# Nanobody substitutions against a Bifidobacterium ASCH domain-containing protein

Target sequence: MTAKMRDEFAFLIRDGKKHYEIRAESLDGAQAIRYVSAIDGRELGMYRIGKASRRGRDDDDALICLAAISPDDFHDLFPRPEEGGPSILWVAEILEPITVEQLMEEKR

Starting nanobody (VHH): QLQLVESGGGLVQAGGSMRLSCAASGSIINYYMGWHRQAPGKQRELVAAIFYGATYYDDSVKGRFTISRDNTKNTVYLQMNSLKVEDTAVYYCARPAPGSPGAYYWGQGTQVTVSS

Computed backbone of the complex, before any changes:
């Protein structure tokens, strides 16, 4: 799966400070995620992810804690449903970095 | 290289309380910190986590356990109340390992045994 991300959040992943992917789009069945810059589309990293699950958007503390970003940034990305935002978010643990070769070898 | 040392485990009767401590050899302020547990024959599971003022709890412990931290002592706490036999496990403290995506530093664990 390829996903856009703000550079600073991708740096938190690269630096080992952010360990969970949280997103409105479905992560169902995804085994890996490839991040590209939301600004210029350049590669920011590719990671294996754990089994995706859903969590209600209203669980702010838990979602912010796992996302490891500021509450303001979290709210900007995921407004409340009454503000036009999603009612459910997808959550997956970010695991080791992987390459396209590794992923294709596993799918053969 | 960060070291994490858990303490405070032991034997306690069901309904009792216990407080675990995790002392870190370095700064924890910019990282989420987690308590995990592993019961015999089961996989390690995330029990609670803290990131600045935000907290996460597994549904099985919500309302009974409280995670907190003291950044000046580089220490994380887990206050466990209303303990149940199913809370019996080795409890591990974890911090993300910087420069190693998806990796954690782990403590050696502290045994918590809840008897009926």
């Amino acid at each position: 799966m390829t996903a856009k991300m703000r550079d600073e959040f991708a740096f938190l992943i690269r630096d080992g400070k952010k360990h969970y992917e949280i997103r409105a789009e479905s992560l169902d069945g995804a085994q890996a995620i490839r991040y590209v810059s939301a600004i210029d589309g350049r590669e920011l990293g590719m990671y294996r992810i754990g089994k995706a699950s859903r969590r209600g958007r209203d669980d702010d503390d838990a979602l912010i804690c796992l996302a490891a970003i500021s509450p303001d940034d979290f709210h900007d990305l995921f407004p409340r449903p009454e503000e036009g935002g999603p009612s459910i978010l997808w959550v997956a643990e970010i695991l080791e970095p992987i390459t396209v070769e590794q992923l294709m070898e596993e799918k053969r | 290289q960060l070291q994490l040392v858990e303490s405070g485990g032991g034997l306690v009767q069901a309904g009792g309380s216990m407080r675990l401590s995790c002392a870190a050899s370095g700064s924890i302020i910019n990282y989420y910190m987690g308590w995990h547990r592993q019961a015999p024959g089961k996989q390690r599971e995330l029990v609670a986590a803290i990131f600045y003022g935000a907290t996460y709890y597994d549904d099985s412990v919500k309302g009974r356990f409280t995670i907190s931290r003291d950044n000046t002592k580089n220490t994380v706490y887990l206050q466990m109340n209303s303990l149940k036999v199913e809370d019996t496990a080795v409890y591990y403290c974890a911090r993300p390992a910087p420069g190693s995506p998806g990796a954690y530093y782990w403590g050696q664990g502290t045994q918590v045994t809840v008897s009926s």

The site on this ASCH domain-containing protein includes helical residues Ile13 to Asp15 and Asp61 to Leu66, strand residues Tyr20, Tyr47, Arg55 and Glu93, and loop residues His19 and Ile94 to Pro97. Numbering is sequential along each chain, following no antibody scheme.

Every structure and binding effect here is computed rather than measured. Each nanobody mutant is compared with the parent, the best design so far, and its substitutions are kept only if it becomes the new parent.

## S100F and P101E

Problem: In CDR3, Ser100 grazes target Arg14 and Gly16, while Pro101 rests against target Arg14, Tyr47 and Pro97. What do phenylalanine and glutamate do here?

Solution: The pair is predicted to impair binding severely. No reliable pose emerges, and neither substitution can be blamed alone.

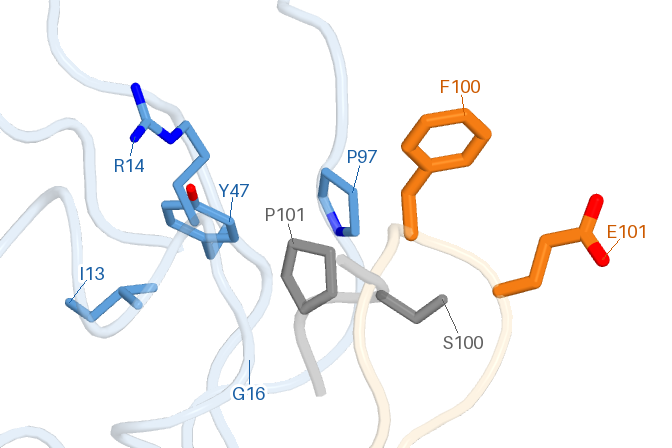
S100F and P101E overlaid on the parent's pose near target Arg14, Tyr47 and Pro97, with old side chains gray, new ones orange and target residues blue. These views use one predicted model apiece and draw its polar contacts as dashes; a bond that most other predictions lack is treated as absent in the text.

## A54G

Problem: Ala54 in CDR2 lies against target Ile64 and Cys65. What if its methyl group goes?

Solution: Glycine is predicted to impair binding greatly, leaving the pose uncertain. Lost nonpolar contact and a looser backbone are plausible causes.

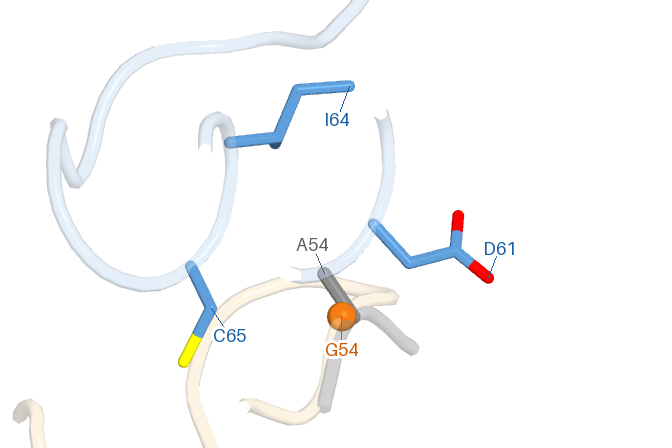
A54G beside target Asp61, Ile64 and Cys65.

## P101T

Problem: How does threonine compare with Pro101 against target Arg14, Tyr47 and Pro97?

Solution: It is predicted to impair binding sharply. No dependable pose results, but proline's ring probably both fills this patch and stiffens CDR3.

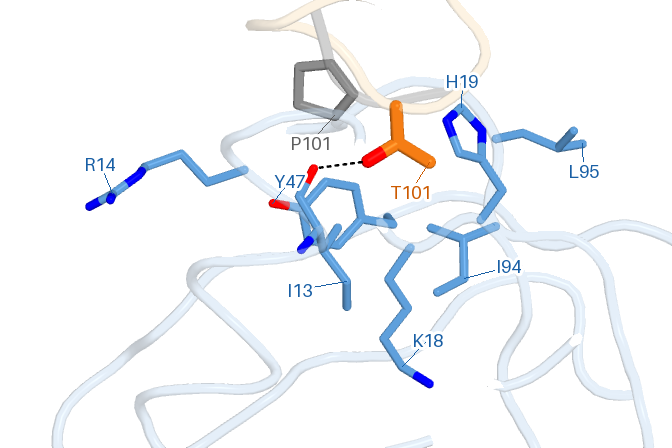
P101T near target Ile13, Arg14 and Tyr47.

## P101K and A103N

Problem: Lysine replaces Pro101, and asparagine replaces CDR3's Ala103, which brushes target His19. What follows?

Solution: Together they are predicted to impair binding severely, with no trustworthy pose. Given P101T, losing proline may be explanation enough.

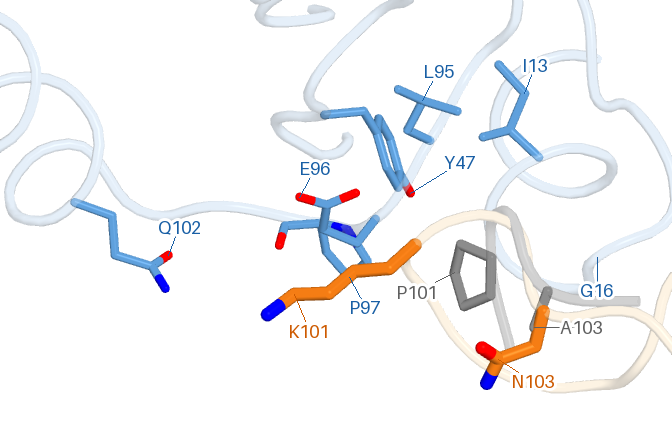
P101K and A103N overlaid on the parent's pose near target Tyr47, Glu96 and Pro97.

## Y104V

Problem: Tyr104 in CDR3 leans on target His19 and hydrogen-bonds to it and to target Glu93. How does valine fare?

Solution: Valine is predicted to impair binding greatly, and the nanobody cannot be placed reliably. A short side chain without a ring or hydrogen-bond donor presumably cannot reproduce these contacts.

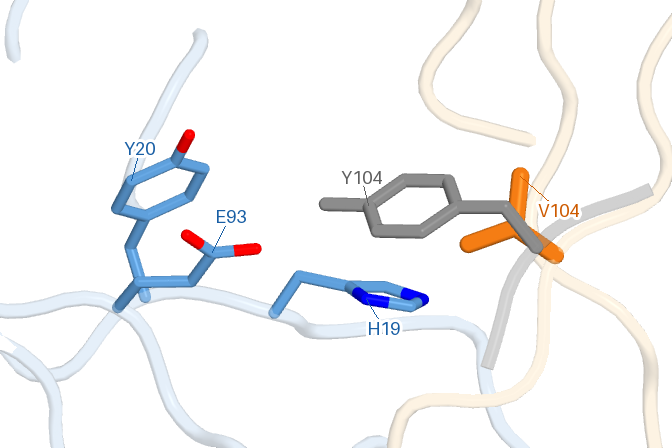
Y104V beside target His19, Tyr20 and Glu93.

## A103G and Y104W

Problem: Ala103 and Tyr104, both beside target His19, become glycine and tryptophan. What is the effect?

Solution: The pair is predicted to improve binding, and this mutant becomes the parent. Trp104, also an aromatic donor, keeps tyrosine's contacts, while the Gly103 backbone gains a hydrogen bond to target His19. Glycine may allow a closer approach, though either substitution could supply the gain.

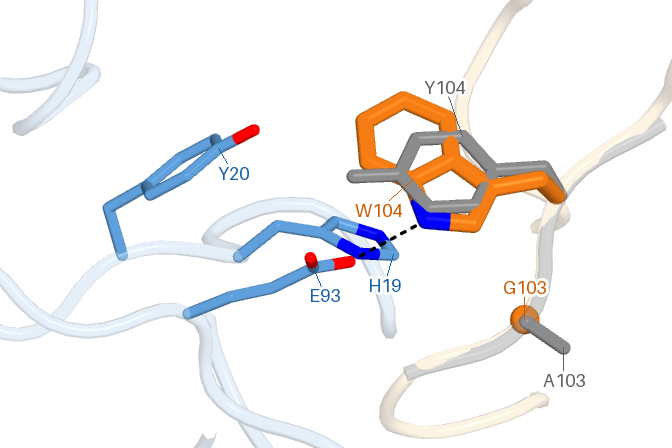
A103G and Y104W beside target His19, Tyr20 and Glu93.

## A54V and Y56L

Problem: In CDR2, Ala54 meets target Asp61, Ile64 and Cys65, and Tyr56 covers target Arg55, Ala62, Cys65 and Leu66. What do valine and leucine do?

Solution: They are predicted to impair binding severely, leaving no credible pose. Branched valine may crowd the helix, or leucine may cover less of it than tyrosine.

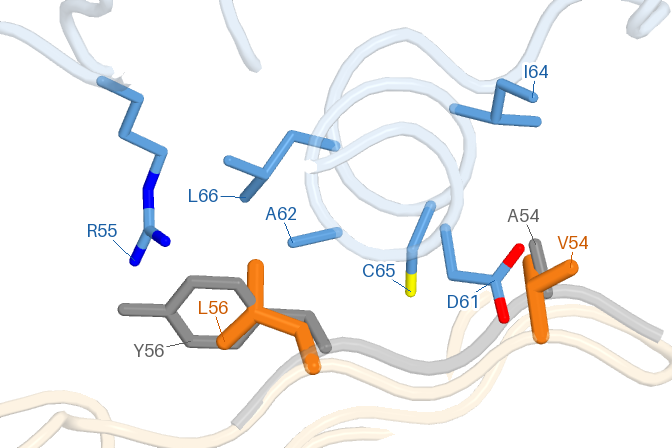
A54V and Y56L near target Arg55, Ile64, Cys65 and Leu66.

## I50L and G102L

Problem: Ile50 in CDR2 grazes target Cys65, and Gly102 in CDR3 skims target His19, Ile94 and Leu95. What if both become leucine?

Solution: This is predicted to impair binding greatly. Leu102 contacts target Leu95 and Glu96, and binder Asp59 gains a salt bridge to target Arg55. However, binder Tyr32, Phe51 and Gly103 lose interactions with target Leu66, Ile69 and His19, respectively. Added bulk may shift the whole nanobody.

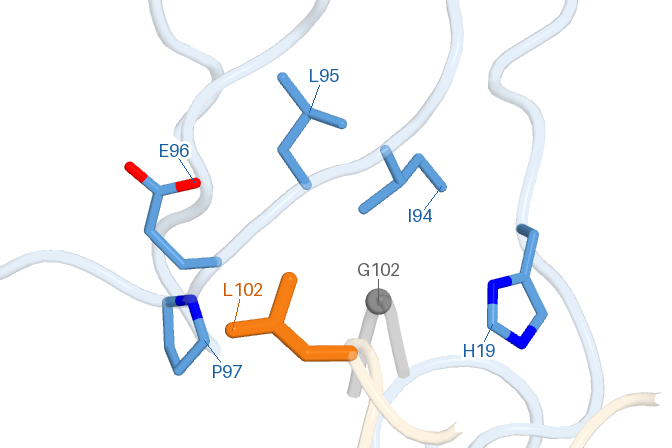
G102L near target His19, Leu95 and Glu96.

## Y32P, A97S and W104Y

Problem: Tyr32 in CDR1 contacts target Tyr20, Cys65 and Leu66. In CDR3, Ala97 brushes target Asp15 and Gly16, and Trp104 bonds to target His19 and Glu93. How do proline, serine and tyrosine compare?

Solution: The trio is predicted to impair binding. Pro32 hardly reaches the target and Tyr104 lacks the Glu93 bond, although binder Leu46 now meets target Tyr20. Either loss could matter.

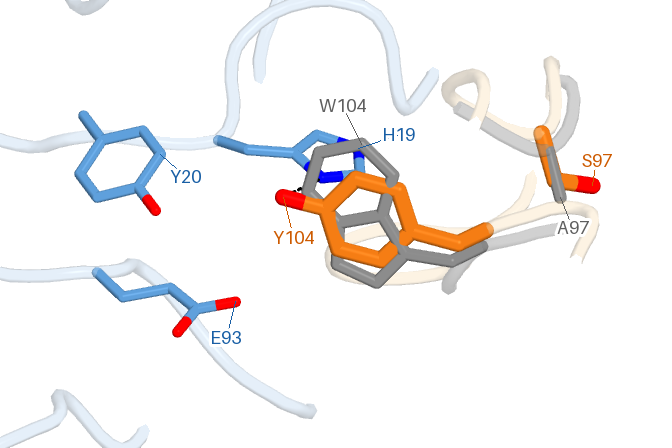
W104Y and A97S with target His19, Tyr20 and Glu93.

## Y57L

Problem: Tyr57 in CDR2 lightly touches target Arg55. What does leucine do?

Solution: Predicted binding is essentially unchanged, so the parent stays. Leu57 makes no lasting contact, suggesting that this side chain contributes little.

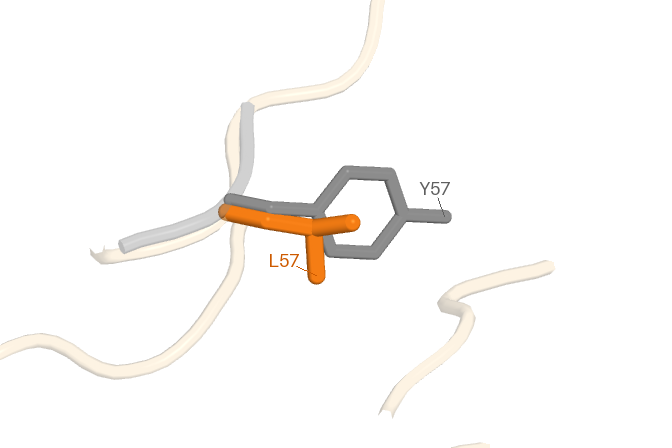
Y57L, with no target residue close enough to draw.

## G103R

Problem: The Gly103 backbone hydrogen-bonds to target His19. What happens with arginine?

Solution: Arginine is predicted to impair binding. The bond disappears, and binder Pro101 trades target Arg14 for Ile13 and Ile94. A side chain here probably displaces the loop.

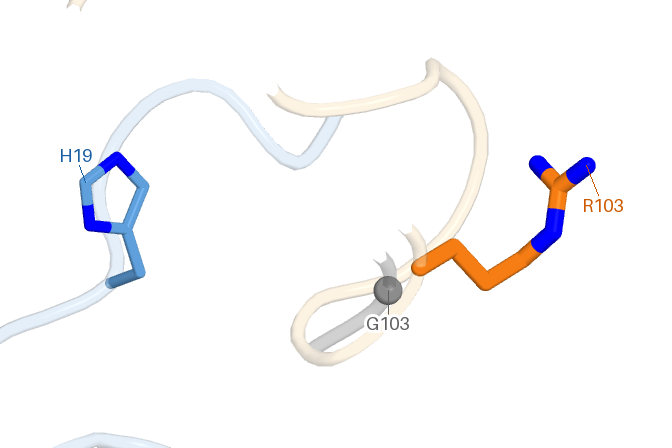
G103R beside target His19.

## A97L

Problem: Ala97 sits at the edge of target Asp15 and Gly16. How does leucine fare?

Solution: It is predicted to improve binding and joins the parent. Leu97 still only brushes those residues. Binder Asp59 gains a salt bridge to target Arg55, while binder Phe51 leaves target Ile69 and binder Gly103 loses its hydrogen bond. These contacts do not clearly explain the gain.

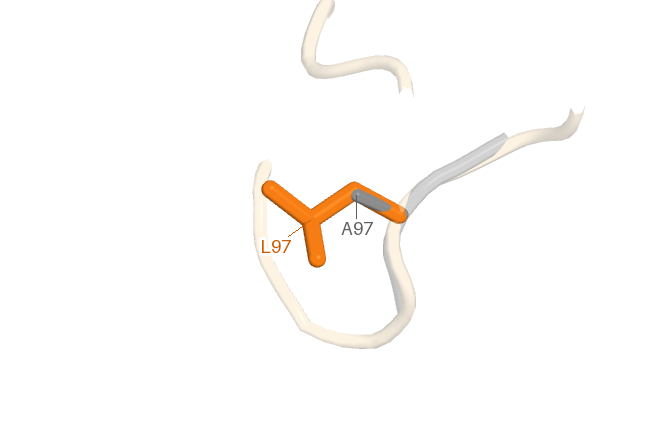
A97L, with no target residue near enough to show.

## Y32I, I50V and A54R

Problem: Tyr32 contacts target Tyr20, Cys65 and Leu66, Ile50 grazes target Cys65, and Ala54 meets target Asp61, Ile64 and Cys65. What do isoleucine, valine and arginine bring?

Solution: The combination is predicted to improve binding, giving a new parent. Arg54 forms a salt bridge with target Asp61 and lies along target Ile64, Cys65 and Pro71. Ile32 retains target Cys65 and Leu66, binder Leu46 picks up target Tyr20, and the binder's Tyr57 backbone bonds to target Arg55. Arginine's charged tip and nonpolar stem seem to suit this helix, but its contribution is not isolated.

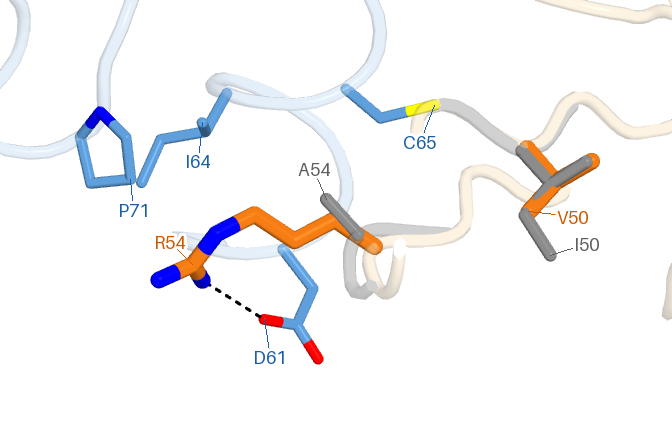
A54R and I50V with target Asp61, Ile64, Cys65 and Pro71.

## P96A

Problem: Pro96 in CDR3 rests on target His19. What does alanine change?

Solution: The substitution is predicted to impair binding sharply. Ala96 keeps that contact, while binder Ile32 loses target Cys65. So small a difference hardly explains the drop; proline may be holding CDR3 in shape.

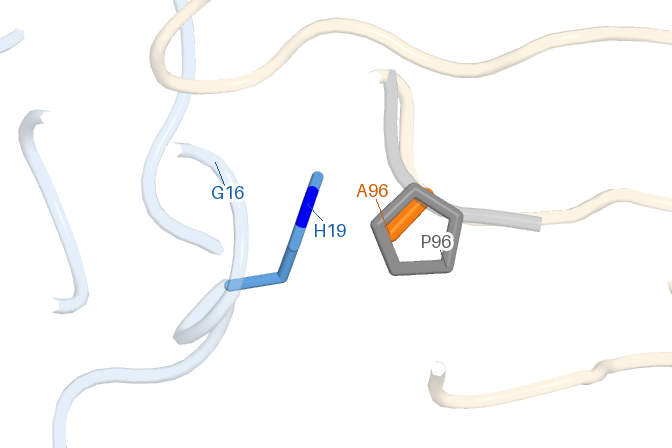
P96A beside target Gly16 and His19.

## T55A, S100T and G103H

Problem: Thr55 in CDR2 bonds backbone to backbone with target Ala62, Ser100 skims target Arg14 to Gly16, and Gly103 again bonds to target His19 in this parent. How do alanine, threonine and histidine fare?

Solution: They are predicted to impair binding. Ala55 preserves its backbone bond, but neither His103 nor binder Trp104 hydrogen-bonds to target His19. As with G103R, replacing glycine is a likely cause.

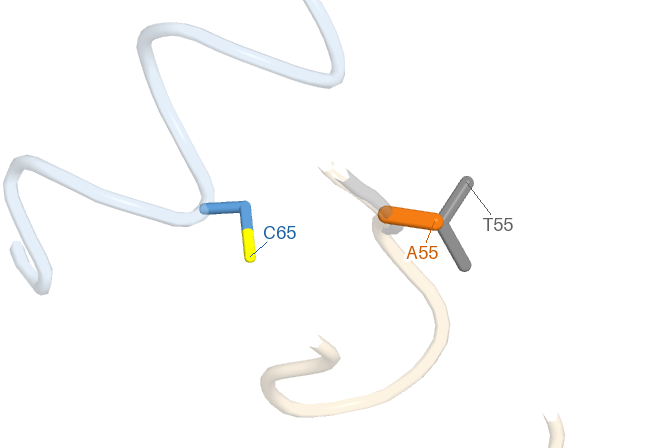
T55A near target Cys65.

## Y56V, G99H and P101Q

Problem: Tyr56 covers the target helix and Arg55, CDR3's Gly99 shares a backbone hydrogen bond with target Asp15, and Pro101 occupies the patch around target Tyr47. What follows from valine, histidine and glutamine?

Solution: This set is predicted to impair binding severely. His99 takes over much of proline's patch and bonds to the backbone of target Ile94, while Gln101 has no stable contact. Val56 keeps only target Ala62 and Leu66, and binder Leu46 and Asp59 lose their partners. Histidine's gains apparently cannot offset these losses.

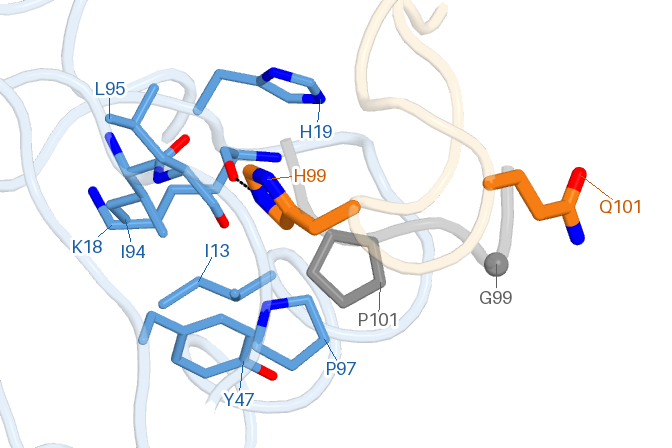
G99H and P101Q, with the parent overlaid on the mutant's pose, near target Tyr47, Ile94 and Pro97.

## G99E and G103S

Problem: Gly99 and Gly103 bond through their backbones to target Asp15 and His19. What do glutamate and serine do?

Solution: The pair is predicted to impair binding. Glu99 keeps its bond, but Ser103 and binder Trp104 lose theirs to target His19, and binder Pro101 exchanges target Pro97 for Ile13. Loop displacement or repulsion between Glu99 and target Asp15 could be responsible.

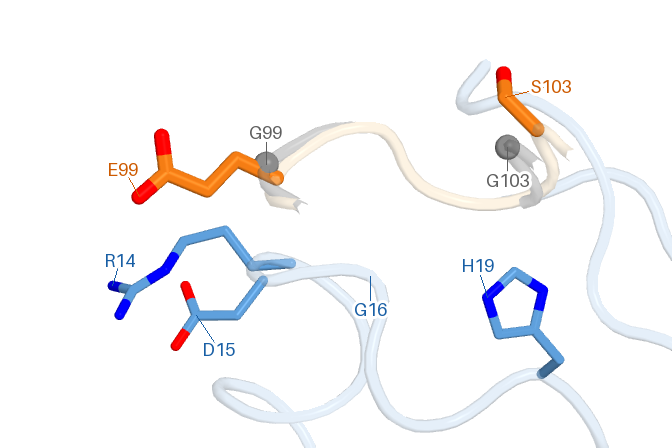
G99E and G103S near target Arg14, Asp15 and His19.

## What this target wants

The best design carries Y32I, I50V, A54R, A97L, A103G and Y104W. It is predicted to bind far better than the start, with a confidently modelled interface.

Final sequence: QLQLVESGGGLVQAGGSMRLSCAASGSIINYIMGWHRQAPGKQRELVAAVFYGRTYYDDSVKGRFTISRDNTKNTVYLQMNSLKVEDTAVYYCARPLPGSPGGWYWGQGTQVTVSS

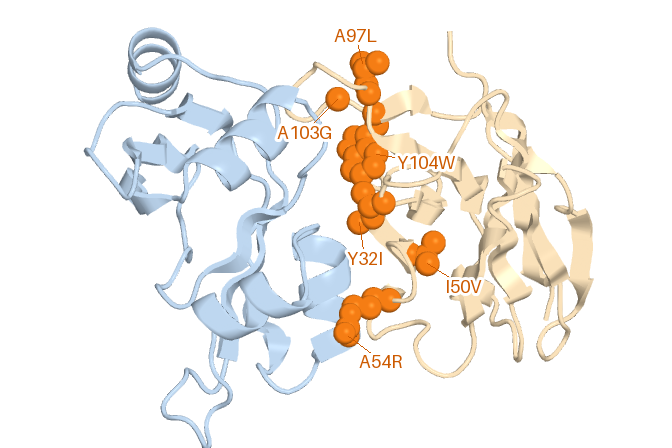
The final complex, with the target pale blue, the binder pale orange and substituted side chains as orange spheres.

Along the target helix around Cys65, the predictions favor nonpolar cover from binder Ile32, Phe51 and Tyr56, with a long, positive Arg54 reaching target Asp61. Binder positions 55 and 57 contribute backbone bonds, while framework Leu46 and Asp59 meet target Tyr20 and Arg55.

In CDR3, they favor prolines at 96 and 101, leucine at 97, glycine at 103, and an aromatic hydrogen-bond donor at 104 facing target His19 and Glu93. They disfavor replacing either proline, removing the side chain at 54, adding one at 103, or shrinking 104. Smaller residues at 56 and larger ones at 99 or 102 also look unfavorable, though these appear only alongside other substitutions.